Interviewer: How does the starting design, an 82-residue minibinder, sit on this bacterial MarR family winged helix-turn-helix transcriptional regulator?

The target is: MLRERILQNHGTWAMESVGRIAVEAWEALFRASATIERDLRAGDAWGELAGPEYGVLYELTKAPDGVRITDLGEDVLLTQAGISRLAGRLVEKGLVERVPDPEDGRATRLVLTTAGADAQRRIGRIHAREILTAMSERLSPDELQQMTRLCAKLIGAGDDEQGDAGHPPSPTG

The starting binder is: SEAEKRRKFWLLLELFREARSEVRRLRRFLKKAIETGAPPKKIRRLRAWLENAIADARELRRQLLKAAEESGLESIFEKYVQ

A model of the two together, with the target as the first chain:
């Protein structure tokens, strides 16, 4: 249905306003995310690791028995070929091992080494500092909380999860 | 500035809470591995991960205490960091 027809008539200028506001909100969210990501990519966290390599290490910290290569694709947004090449680089760096899946010997799991766990922790800490700094320099605590609530609504995650959301109290400045 | 010092304290507090959460998670992984009779190699790996996570949390705690002193937030440190 054309926007013009909605406007003609039914006292529905609020619906056009909602449509305009929704598109503007999407564009603002996309641009803000891209801007912050670009700035973070220029920071110190990545060192010798590419972002997707860090993403794989991060997911492996959750599973000490490893994760099937086929199960990683959703979490790191890579193709199977991309994951296989990335796994090869991580193995060469000594951060990950390939092991046979105990339930299906034709499948391969990636298992984090101690060096990989240490690398993920170091990079993750620097990365978290950069995120926390970037967000808190630009937004007040109330604004950060509101943004978190709004993003959870967009994702649908807030309906189903009872996360540990124990954040520190607001700073007194 | 004083605002920058206080912001540094609050950022370090969050990093420390995340580090403690990692330590708790690794303790649970290790406890489960011992209870289920996991291979010695896996138990040694989880112990190493846990020891390194504890060292990381201790270092963050030291940094947080220093930031508390620089920002005048020692009472907040004592309240939340025990």
């Amino acid at each position: 249905m054309l926007r013009e027809r909605i406007l003609q008539n039914h006292g529905t200028w609020a619906m056009e306003s909602v449509g305009r506001i929704a598109v503007e909100a999407w564009e603002a969210l996309f641009r803000a995310s891209a801007t912050i990501e670009r700035d973070l990519r220029a920071g110190d966290a990545w060192g010798e690791l590419a972002g997707p390599e860090y993403g794989v290490l991060y997911e492996l910290t959750k599973a000490p028995d490893g994760v099937r290569i086929t199960d990683l694709g959703e979490d790191v947004l890579l193709t199977q070929a991309g994951i296989s090449r990335l796994a090869g680089r991580l193995v060469e760096k000594g951060l990950v091992e390939r092991v046979p899946d105990p339930e299906d010997g034709r499948a391969t799991r990636l298992v984090l080494t101690t060096a990989g766990a240490d690398a993920q922790r170091r990079i993750g800490r620097i990365h978290a500092r950069e995120i926390l700094t970037a967000m808190s320099e630009r937004l007040s605590p109330d604004e950060l909380q509101q943004m978190t609530r709004l993003c959870a609504k967009l994702i649908g995650a807030g309906d189903d999860e009872q996360g540990d959301a124990g954040h520190p109290p607001s700073p007194t400045g | 500035s004083e605002a920058e010092k206080r912001r540094k304290f609050w950022l370090l507090l969050e990093l420390f809470r995340e580090a403690r959460s990692e330590v708790r998670r690794l303790r649970r992984f290790l406890k489960k591995a011992i209870e289920t009779g996991a291979p010695p190699k896996k138990i040694r790996r989880l112990r190493a991960w846990l020891e390194n996570a504890i060292a990381d949390a201790r270092e963050l705690r030291r940094q947080l205490l220093k930031a508390a002193e620089e920002s005048g937030l020692e009472s907040i440190f004592e309240k939340y960091v025990q």

Designer: It lies against the target with its first two helices. On helix 1, L11, E14 and L15 gather around target L132, and E22 forms a salt bridge with target R121. On helix 2, W49 covers target L112, T113, T114 and A117, while D56 pairs with target R125. Every structure and binding outcome here is predicted, and none is measured.

Interviewer: Does binding get worse or better with A53Y?

Designer: Much worse, most likely. A53, on helix 2, just grazes target R121, and with tyrosine there is no reliable pose. The ring may be too bulky for that space.

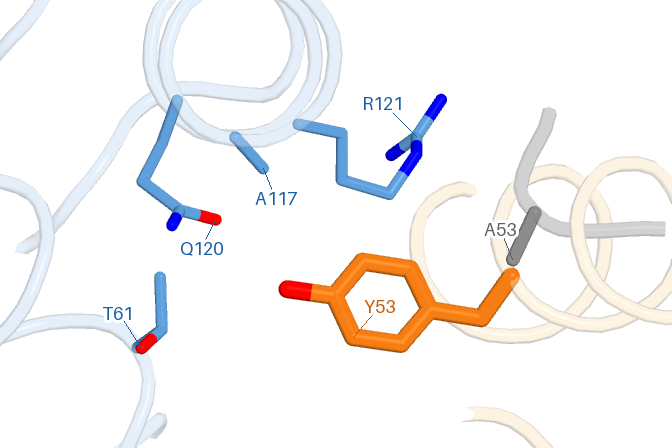
A53Y near target T61, A117, Q120 and R121, with the old side chain gray, the new one orange and target residues blue. In every panel, a dashed line is a polar contact in that particular model; the text goes by what most predictions agree on, which may be fewer bonds.

Interviewer: Does the W49Q variant bind more tightly than the current lead?

Designer: No, predicted binding is far weaker, and the placement becomes uncertain. Tryptophan packs across target L112 to T114 and A117 and hydrogen-bonds to T114. Glutamine can hydrogen-bond too, but probably cannot replace that broad ring surface.

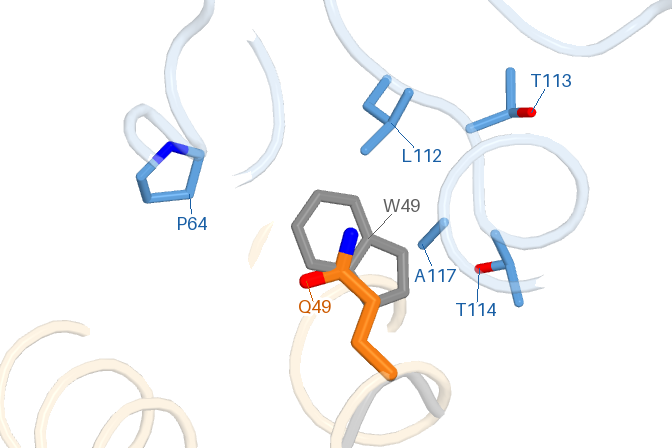
W49Q laid onto the earlier design's pose, with target P64, L112, T113, T114 and A117.

Interviewer: Briefly, how does L12F change binding?

Designer: It erodes predicted binding. At this helix 1 position, leucine and phenylalanine both only brush target R129, so the contacts don't explain the loss.

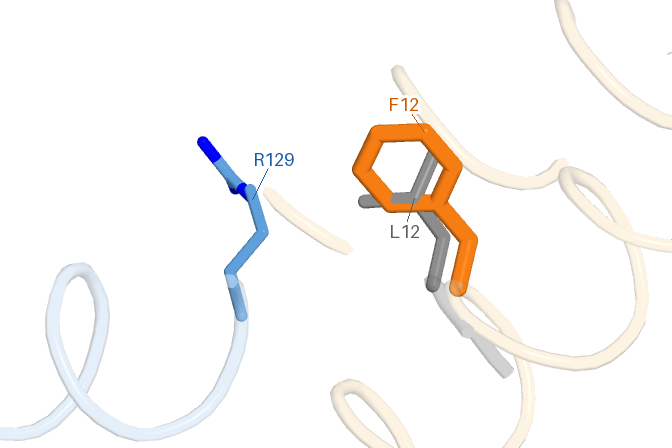
L12F with target R129.

Interviewer: Is D56E something I'd regret ordering?

Designer: Probably; predicted binding gets much worse. Aspartate rests against target R121 and forms a salt bridge with R125, while this variant has no dependable pose. Glutamate keeps the charge but adds a carbon, so its length may suit the site less well.

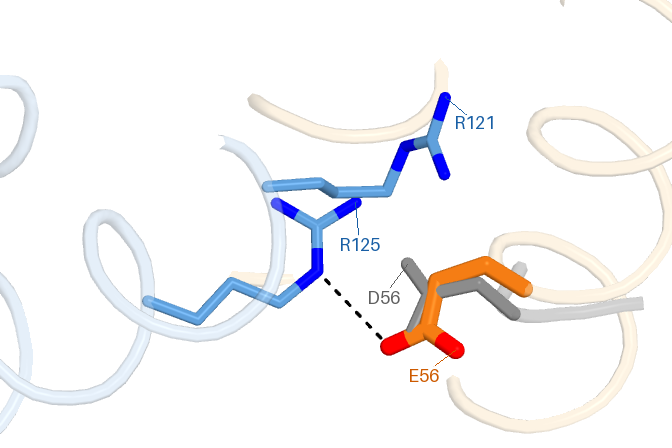
D56E with target R121 and R125.

Interviewer: What is the expected outcome of R25F?

Designer: Probably greatly diminished binding. R25, on helix 1, makes slight contact with target T61, and phenylalanine leaves the docking unresolved. A flexible polar side chain may fit better here than a rigid ring, though so light a contact hardly explains the size of the drop.

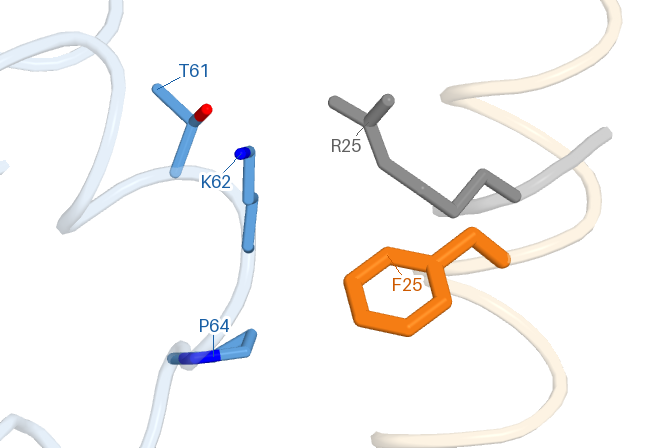
R25F with target T61, K62 and P64.

Interviewer: Does R45L leave binding unchanged?

Designer: No, predicted binding goes down. From helix 2, arginine hydrogen-bonds to the backbone of P64 in a target loop. Leucine cannot make that bond and packs against target T114 instead, apparently a poor exchange.

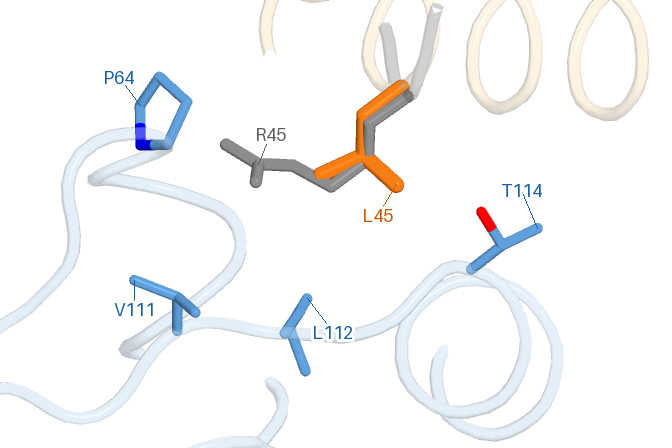
R45L with target P64, V111, L112 and T114.

Interviewer: Is binding worse or better with A53Q?

Designer: Far worse, most likely. Alanine's light touch on target R121 again gives way to an uncertain pose. Polar glutamine and aromatic tyrosine are both larger than alanine, which suggests that space is the constraint.

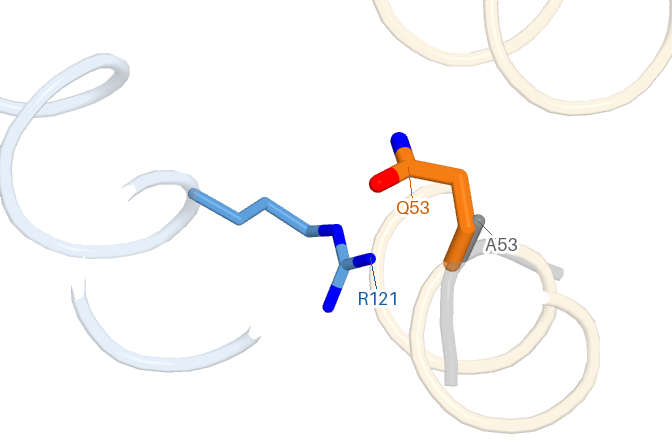
A53Q laid onto the earlier design's pose, with target R121.

Interviewer: Does E14D bind more tightly than the current lead?

Designer: No, binding is predicted to be weaker. Glutamate packs against target L132, which the shorter aspartate scarcely reaches. Binder L15 also loses its packing on target A128 and L132. Binder D56 gains a salt bridge with target R121, but that seems not to make up for the looser patch.

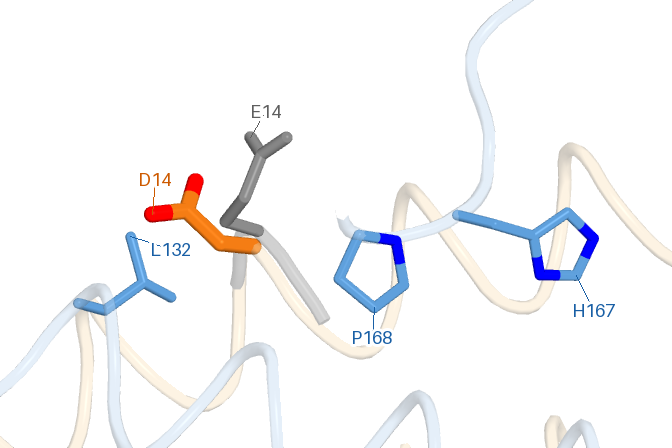
E14D with target L132, H167 and P168.

Interviewer: What does W10Y do to binding?

Designer: It leaves predicted binding about as it is. Neither aromatic side chain keeps a steady contact with the target from this spot on helix 1. The current lead keeps W10.

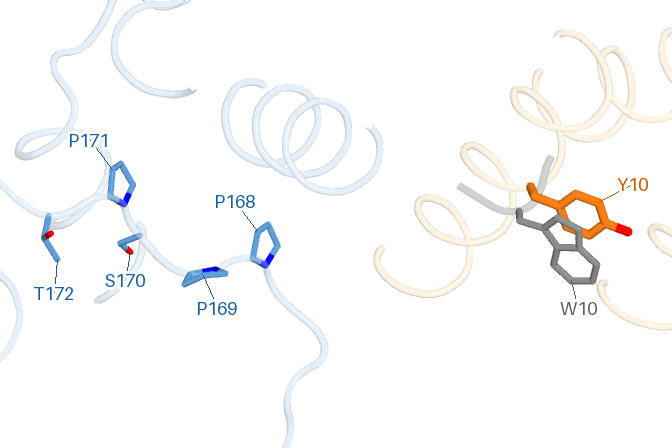
W10Y with target residues P168 through T172.

Interviewer: Would I regret ordering Y80L?

Designer: Not really; expected binding is essentially unchanged. This position is on helix 3, where neither tyrosine nor leucine consistently meets the target. Y80 stays.

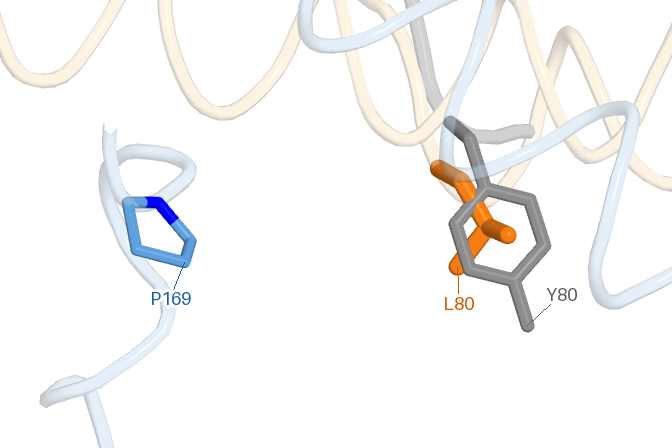
Y80L with target P169.

Interviewer: What should I expect from D56Y?

Designer: Probably sharply diminished binding, with no trustworthy pose. Tyrosine removes the charge that pairs with target R125 and adds bulk beside target R121. Either could contribute.

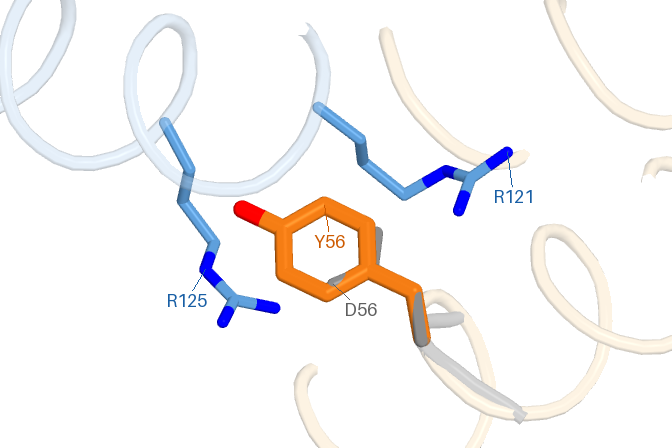
D56Y laid onto the earlier design's pose, with target R121 and R125.

Interviewer: Does binding stay the same with D56L?

Designer: No, predicted binding falls a long way, and the pose is again uncertain. Leucine is closer to aspartate in shape but cannot form the salt bridge with target R125. Taken with glutamate and tyrosine, it suggests that the site favors both negative charge and short reach.

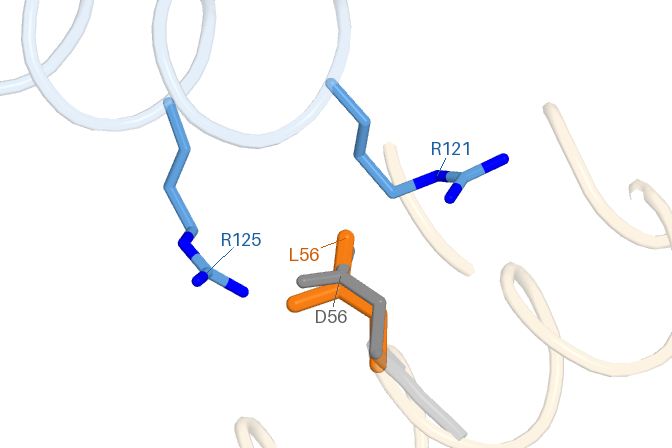
D56L laid onto the earlier design's pose, with target R121 and R125.

Interviewer: Which way does binding go with L26K?

Designer: It most likely gets much worse. L26, on helix 1, lightly touches target R121, and the lysine variant cannot be placed with confidence. A positive charge may repel that arginine, or losing leucine may disturb the binder's own packing.

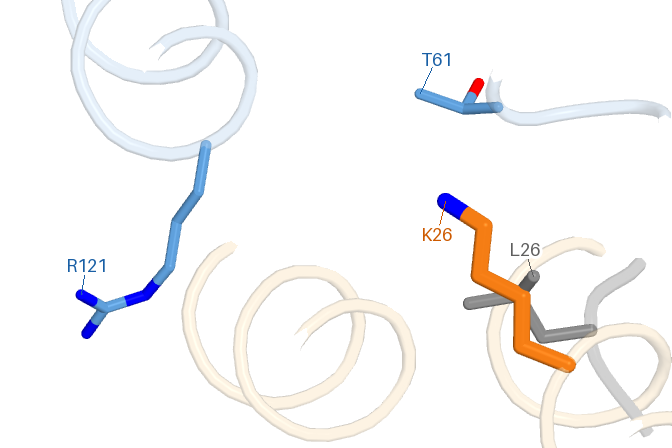
L26K with target T61 and R121.

Interviewer: Does the E18Q variant bind more tightly than the current lead?

Designer: Yes, it is predicted to, and it becomes the current lead. On helix 1, glutamate only skims target A128, whereas glutamine skims R125, A128, G166 and H167. A neutral amide may settle more easily there, but these faint contacts don't establish why.

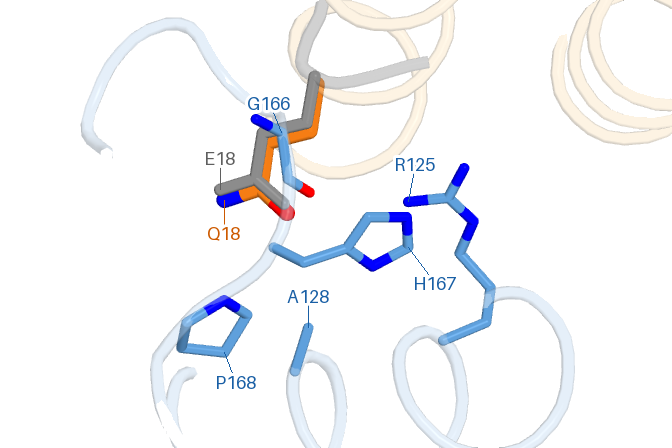
E18Q with target R125, A128, G166, H167 and P168.

Interviewer: How does R45T change binding, with Q18 in place?

Designer: It erodes predicted binding. The hydrogen bond to the backbone of target P64 disappears, and threonine just brushes target T114. Leucine loses the same bond, so the position appears to need a long hydrogen-bond donor, and threonine is presumably too short.

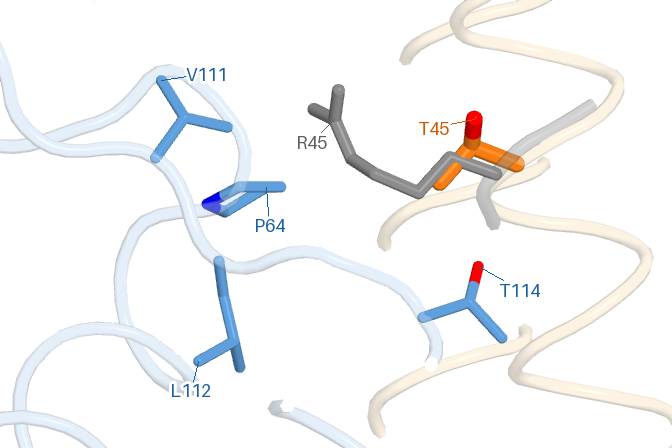
R45T with target P64, V111, L112 and T114.

Interviewer: Is L11I an order I'd regret?

Designer: No, it improves predicted binding, and the current lead now carries I11 and Q18. Leucine packs on target L132, while isoleucine packs on both L132 and T133. Binder R7 also comes to rest against target S136. Isoleucine is equally large but branches nearer the backbone, which may fit this target helix better.

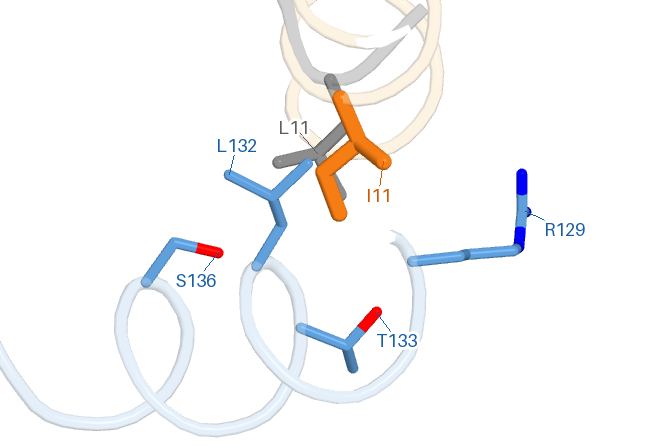
L11I with target R129, L132, T133 and S136.

Interviewer: What is the expected outcome of D56E on this current lead?

Designer: Probably diminished binding, though the drop is smaller than on the starting design. This time the pose holds. Glutamate keeps the packing on target R121 and the salt bridge with R125, and adds packing on R125. Binder K41 also gains a salt bridge with target E97. The contacts don't explain the loss, but aspartate is favored in both backgrounds, so it stays.

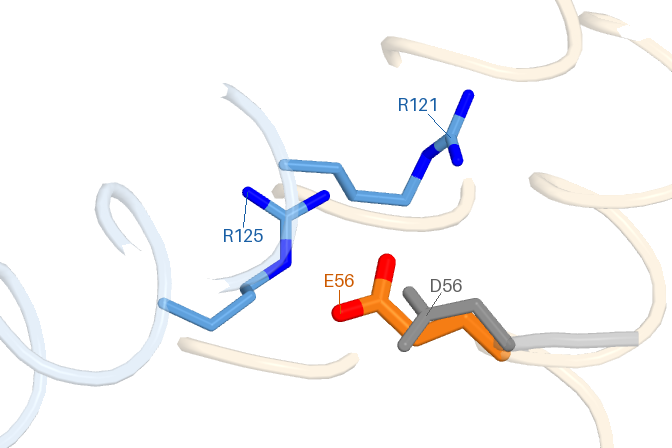
D56E with target R121 and R125.

Interviewer: Which design comes out best overall?

Designer: The one carrying E18Q and L11I. Its predicted binding is far better than the starting design's, and its interface is modelled with confidence.

Its sequence is: SEAEKRRKFWILLELFRQARSEVRRLRRFLKKAIETGAPPKKIRRLRAWLENAIADARELRRQLLKAAEESGLESIFEKYVQ

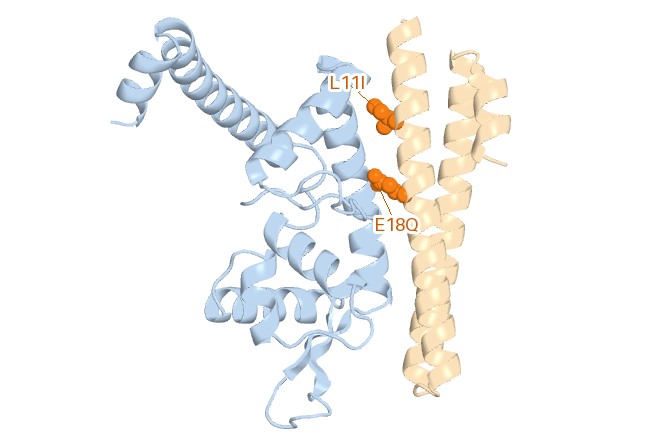
The whole final complex, with the target pale blue, the binder pale orange and the side chains changed from the start as orange spheres.

Interviewer: So what does this target want from a binder?

Designer: The predictions favor close packing around target L132. That means isoleucine over leucine at binder position 11, glutamate over aspartate at 14, and L15 lying against target A128, R129 and L132. Nearby, they prefer glutamine to glutamate at 18.

Target R121 and R125 are met by acids, with binder E22 pairing with both in the final model and the short D56 pairing with R125. Further along, the predictions favor a broad tryptophan ring at binder position 49, over target L112 to A117. They also favor long arginines at 45 and 25, which in the final model hydrogen-bond to the backbone of target P64 and T61 respectively.

In the binder, they argue against enlarging A53, lengthening D56 or removing its charge, putting lysine at 26, and putting phenylalanine at 12 or 25. The changes at 10 and 80 make little predicted difference, but a light contact is no sign that a position is free to change.